Mutating a nanobody against a Leuconostoc DUF4325 protein

The target was a DUF4325 domain-containing protein from Leuconostoc, possibly just one domain of it: MIVYVHDIVEDSFSPIFGKLLWQEVEKNGNVVRESEITLDFYGIDGFTTLFFNAMFIEIKEKYAKEQALKIIDKIIIKNIGDNDVKTFYRSQRGIKSKIDPENV

The starting design was a nanobody: QVQLQESGGGLVQAGGSLRLSCTASGRTSKVYAMGWFRQAPGKDREFVAAIITFDDNTDNAGSVKGRFTISRDNAKNTVYLQMNSLKPEDTAVYYCAAGEPTTPHLASRYEYWGQGTQVTVSS

Predicted structure:
Amino acid sequence: MIVYVHDIVEDSFSPIFGKLLWQEVEKNGNVVRESEITLDFYGIDGFTTLFFNAMFIEIKEKYAKEQALKIIDKIIIKNIGDNDVKTFYRSQRGIKSKIDPENV
Amino acid sequence: QVQLQESGGGLVQAGGSLRLSCTASGRTSKVYAMGWFRQAPGKDREFVAAIITFDDNTDNAGSVKGRFTISRDNAKNTVYLQMNSLKPEDTAVYYCAAGEPTTPHLASRYEYWGQGTQVTVSS
């Protein structure tokens, strides 16, 4: 499935929009059954760890440990700027360590 | 527009050690991860190890954990795979790959691939 981030969020830094982004992903398809979940960042930049942390928390809160990690591994990022790639990666690593602290 | 050159493969006896190198050239500013994959004859390519180029975090396949170590040099365009306690089942062509930093154990996240270097472990 492909989700166009700029069509969903009003800004790139507010945690409420990180939460909204994942809620819209869940409306667009069954994330458990999808093989890949593409987030397309065309037309928007300047993301914060607060934004992406809020998105990943939605996954952590809804799914059991093993399923949450599998869903996170399905996320593909496209059309994303250099600093935003690194911010996404840092948030992803942080949530994985909260989900599975024995591998930190 | 990224070229990867592996070196350091060869023949080694079981229990021995070998060090692979991979040098990236070209437009390397967008290389966020470098990894090693291997493919034995008649088998699918499998993940071995990866390193994130901007923070040096690493990931290792369970089958090589504790035996293989991935690292980068100060130039940060070269990665190494130190292979210790080698076993015959480690025999494969080893490929260097470069790509994005998310989910670095998946081959699909790597856009650029080297030609491969043969590692053969005899009993």

Numbering is sequential along each chain, and mutations always refer to the nanobody. Plausible as they may seem, all structures and binding effects described here were computed, not measured.

The nanobody sat mainly against the target helix spanning D82 to R93. In CDR1, Y32 hydrogen-bonded to target D82. In CDR2, I52, F54 and D55 gathered around target Y89, and N57 hydrogen-bonded to target R93. In CDR3, P101 lay against target V85 and Y89, T102 against F88 and Q92, and T103 against D73, while R109 hydrogen-bonded to the target backbone at D73 and I75. This design served as the first lead.

1. The N57V/P101F/H105M mutant was predicted to bind far worse than the current lead. No reliable binding mode emerged. Valine could not reproduce N57's hydrogen bond to target R93, phenylalanine added bulk where P101 met V85 and Y89, and H105 had only grazed D73. Their separate effects could not be untangled.

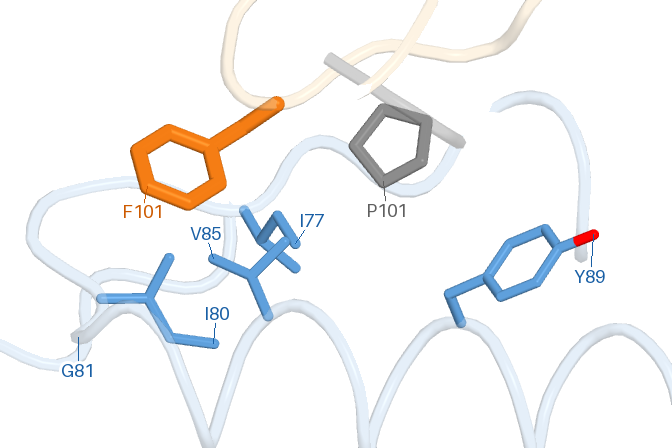
P101F laid onto the earlier pose near target I77, V85 and Y89, with the old side chain gray, the new one orange and target residues blue. Throughout, dashed lines are the polar contacts of just the one model drawn; the discussion ignores those that don't recur across predictions.

2. P101L was dropped, as its predicted binding was far worse. The mutant had no dependable pose. Leucine is hydrophobic enough for target V85 and Y89, so proline's compact ring, or its restraint of the CDR3 backbone, probably mattered more than greasiness.

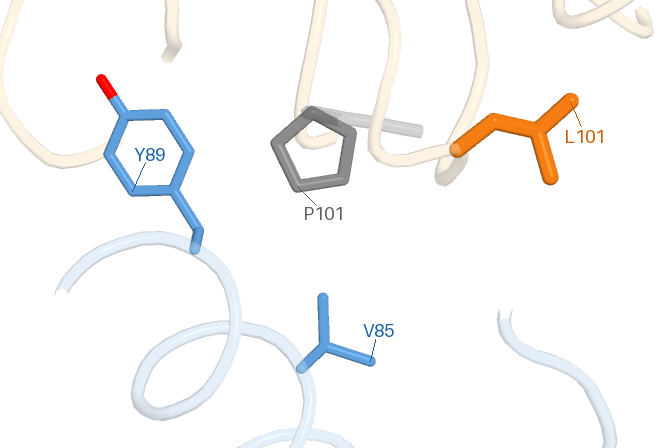
P101L laid onto the earlier pose beside target V85 and Y89.

3. Together, F54E, D55L and H105K were expected to weaken the complex greatly. Its arrangement became uncertain. Glutamate replaced the ring resting on target K86 and Y89, leucine could not keep D55's hydrogen bond to Y89, and lysine altered a marginal contact with D73. Any attraction between E54 and target K86 evidently did not compensate.

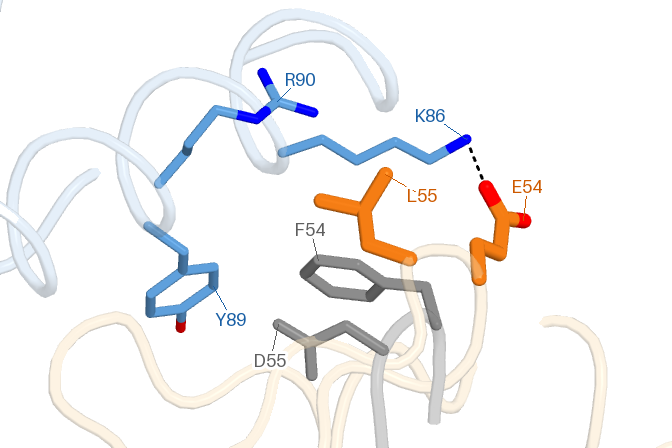
F54E and D55L with target K86, Y89 and R90.

4. With S29P, F54I and R109Q, binding was likely to be much poorer. The nanobody could not be placed with confidence. S29 had scarcely reached target D82, but F54 had covered K86 and Y89, and R109 had bonded to the backbone of D73 and I75. Isoleucine lacks the flat ring and glutamine the reach and charge, so either might have contributed.

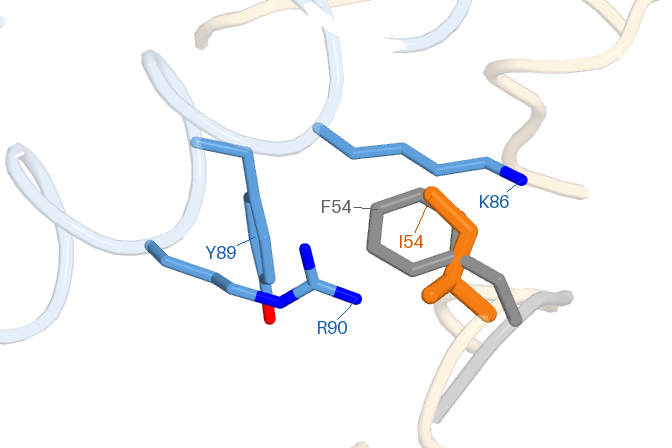
F54I laid onto the earlier pose near target K86, Y89 and R90.

5. As a result of S29R, F54L and R109L, much predicted affinity was lost. No trustworthy pose showed whether R29 could pair with target D82. Leucine at 54 offered K86 and Y89 no aromatic face, and at 109 its side chain could donate no hydrogen bonds to the target backbone.

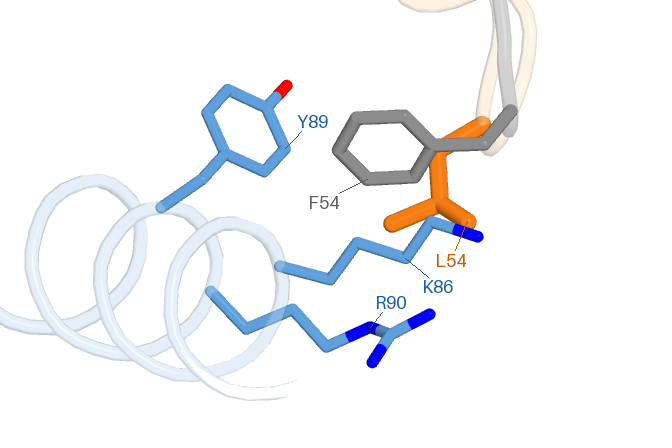
F54L laid onto the earlier pose near target K86, Y89 and R90.

6. The Y32F/E100R/T103P mutant underperformed the current lead in predicted binding. F32 lost the hydrogen bond to target D82, though its packing extended to K86 and Y89. Whereas E100 had brushed target I77, R100 lay against V85 and hydrogen-bonded to the I80 backbone and, through its own backbone, to Y89. P103 still touched D73. Elsewhere, P101 and T102 made new target contacts, but D55 left Y89 and P101 left V85. The gains apparently did not repay the losses.

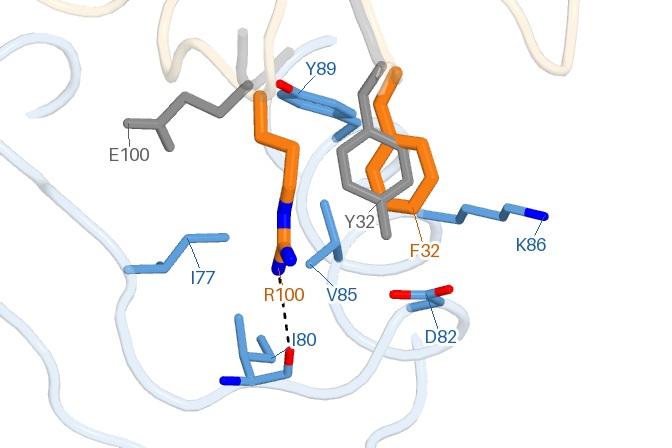
Y32F and E100R with target I80, D82, V85, K86 and Y89.

7. F54Y was rejected, with far weaker predicted binding. A single added hydroxyl on the ring that had met target K86 and Y89 left no convincing pose. The site may lack room for that group, or a partner to offset burying it; the contacts could not settle this.

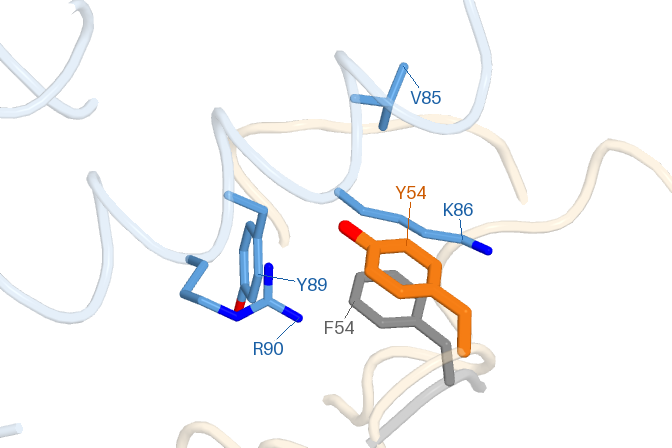
F54Y with target V85, K86, Y89 and R90.

8. Y32F, I52T and N57T were expected to leave the complex much weaker. No clear docking arrangement remained. The mutations removed the hydroxyl available to target D82, shrank the hydrophobic side chain against Y89 and shortened the one bonding to R93. None could be blamed individually.

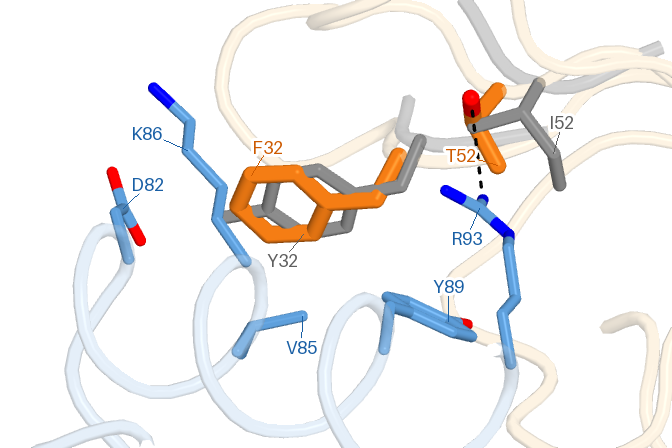
Y32F and I52T with target D82, V85, Y89 and R93.

9. If Y32D, N57H and P101M were made, binding was likely to be far poorer. D32 lost tyrosine's hold on target D82, perhaps through like-charge repulsion, and only skimmed V85. H57 touched R93 without a hydrogen bond, and M101 hardly reached Y89. D55 also let go of target Y89, while T102 exchanged Q92 for I77.

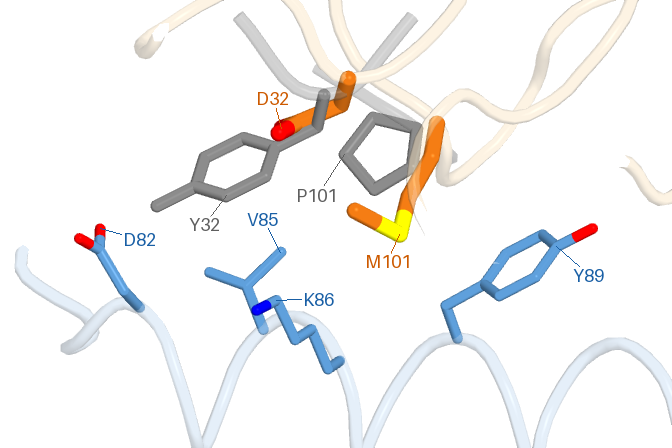
Y32D and P101M with target D82, V85, K86 and Y89.

10. Y32R alone cost a great deal of predicted affinity. Arginine might seem a natural partner for target D82, yet no credible pose resulted. Tyrosine had both hydrogen-bonded to D82 and packed against V85, a combination that a flexible cation near target K86 presumably could not match.

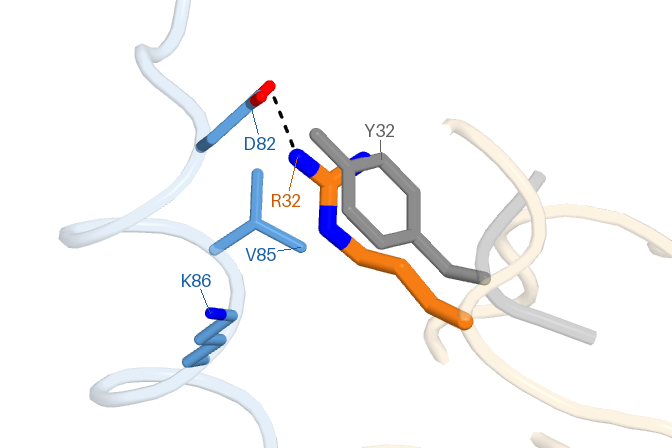
Y32R with target D82, V85 and K86.

11. The N57L/T103S/H105S mutant outperformed the current lead in predicted binding and replaced it. T103 had merely rested against target D73, whereas S103 hydrogen-bonded to D73 and Q92, also engaging Q92 through its backbone. Shedding a methyl group may have let the hydroxyl settle between them. L57 traded a hydrogen bond for packing against target R93, and S105 made no lasting contact. The backbone of T58 now bonded to target R93, T102 reached Y89, and L106 met D73. The credit belonged to the set as a whole.

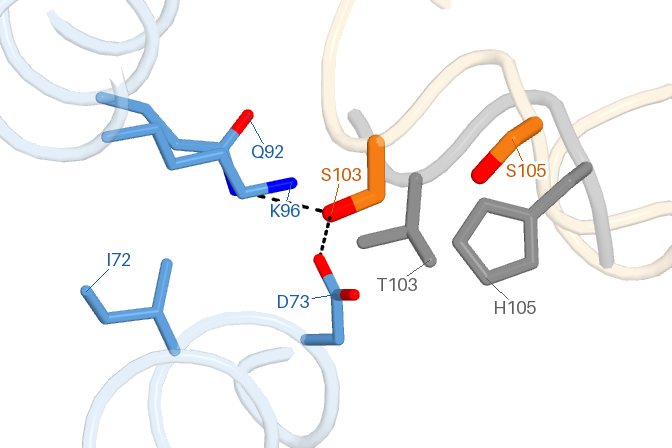
T103S and H105S with target D73, Q92 and K96.

12. The Y32F/L106D/R109K mutant was discarded, as it was modelled to bind far worse. Its pose was unreliable. F32 could not keep the hydrogen bond to target D82, D106 put a negative charge where leucine had touched acidic D73, and lysine lacked the forked tip with which R109 could span the backbone of D73 and I75.

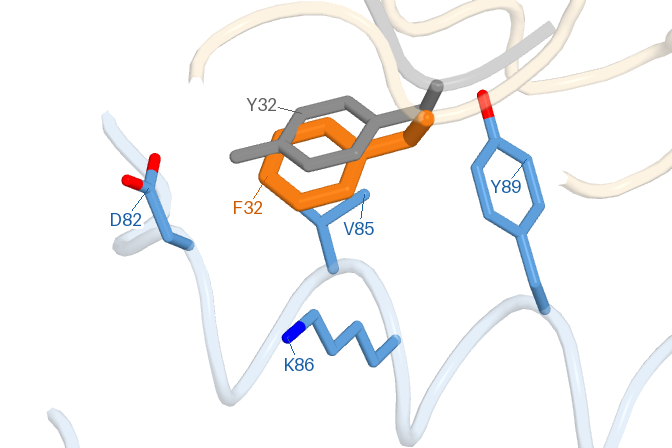
Y32F with target D82, V85, K86 and Y89.

13. K30P, L57G and L106F were expected to destabilize the complex severely. No pose could be trusted. Proline removed K30's salt bridge with target D82, glycine removed the side chain lying against R93, and phenylalanine added bulk beside D73. Each was a plausible cost.

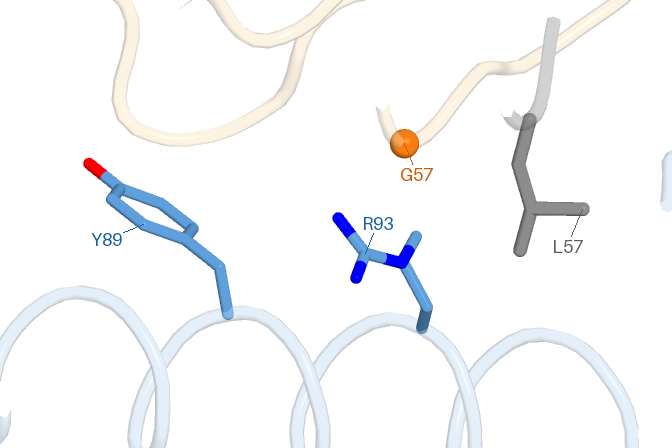
L57G with target Y89 and R93.

14. With L57K, binding was likely to be better, and this mutant became the current lead. Lysine packed against target R93 as leucine had, despite the like charges. Its long hydrocarbon stem may have preserved that contact while its amine reached water, but the contacts did not explain the gain.

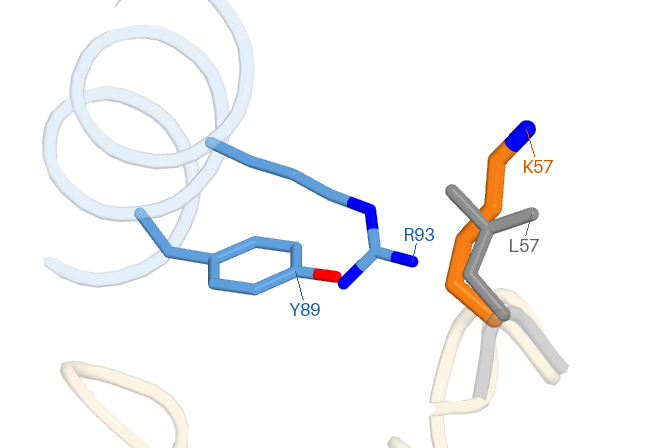
L57K with target Y89 and R93.

15. As a result of I52Y, F54D and T58I, predicted affinity fell sharply. The binding mode was left undefined. Tyrosine may have crowded target Y89, and aspartate removed the ring against K86 and Y89. T58 had bonded to target R93 through its backbone, which isoleucine retains, so that mutation was harder to interpret.

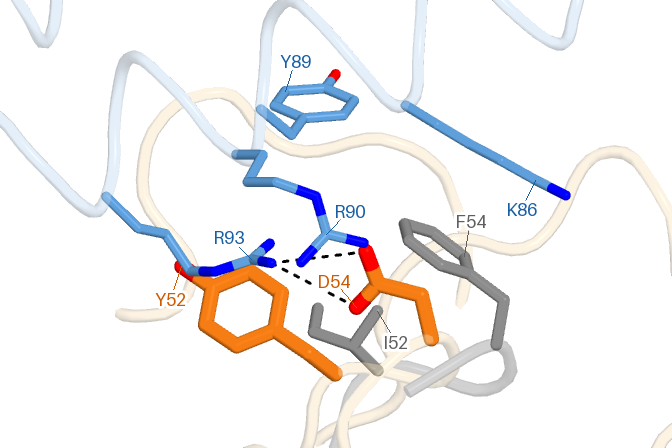
F54D and I52Y with target K86, Y89, R90 and R93.

16. The K57G/P101G/S103T mutant fell far short of the current lead in predicted binding. No well-defined complex emerged. The glycines stripped away side chains touching target R93, V85 and Y89, and probably loosened both loops. Threonine restored the methyl group where serine had bonded to target D73 and Q92.

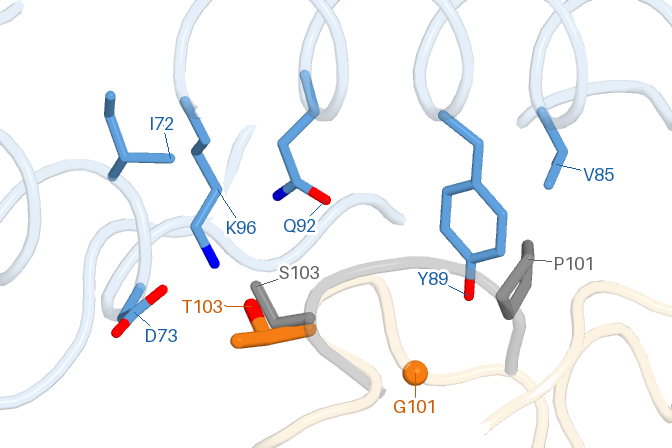
S103T and P101G with target D73, V85, Y89 and Q92.

The best design overall was mutant 14, which carried N57K, T103S and H105S. It had a confidently modelled interface and was predicted to bind far better than the start: QVQLQESGGGLVQAGGSLRLSCTASGRTSKVYAMGWFRQAPGKDREFVAAIITFDDKTDNAGSVKGRFTISRDNAKNTVYLQMNSLKPEDTAVYYCAAGEPTSPSLASRYEYWGQGTQVTVSS

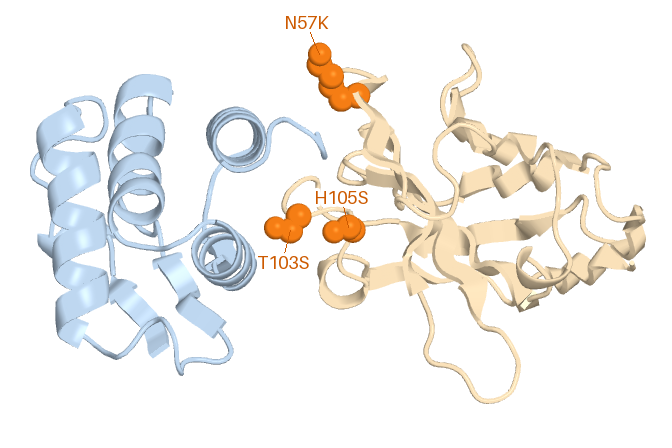
The final complex, with the target pale blue, the nanobody pale orange and the mutated side chains as orange spheres.

The predictions favored a close, largely nonpolar fit around target V85, K86, F88 and Y89, supplied by nanobody I52, F54, P101 and T102, with D55 alongside. Polar contacts flanked this core. Target D82 took a hydrogen bond from Y32 and a salt bridge from K30. Target R93 paired with D59, bonded to the backbone of T58 and lay against position 57, where lysine was preferred to leucine. Target D73 and Q92 suited a small hydroxyl side chain at 103, with L106 nearby and R109 holding the backbone of D73 and I75.

The clearest things to avoid, each tested alone, were leucine at 101, tyrosine at 54 and arginine at 32. Every other replacement at those positions also fared worse, as did any at 52, 106 or 109 and glycine at 57, though only in combinations. Overall, the predictions favored preserving the aromatic and proline core and refining its edges.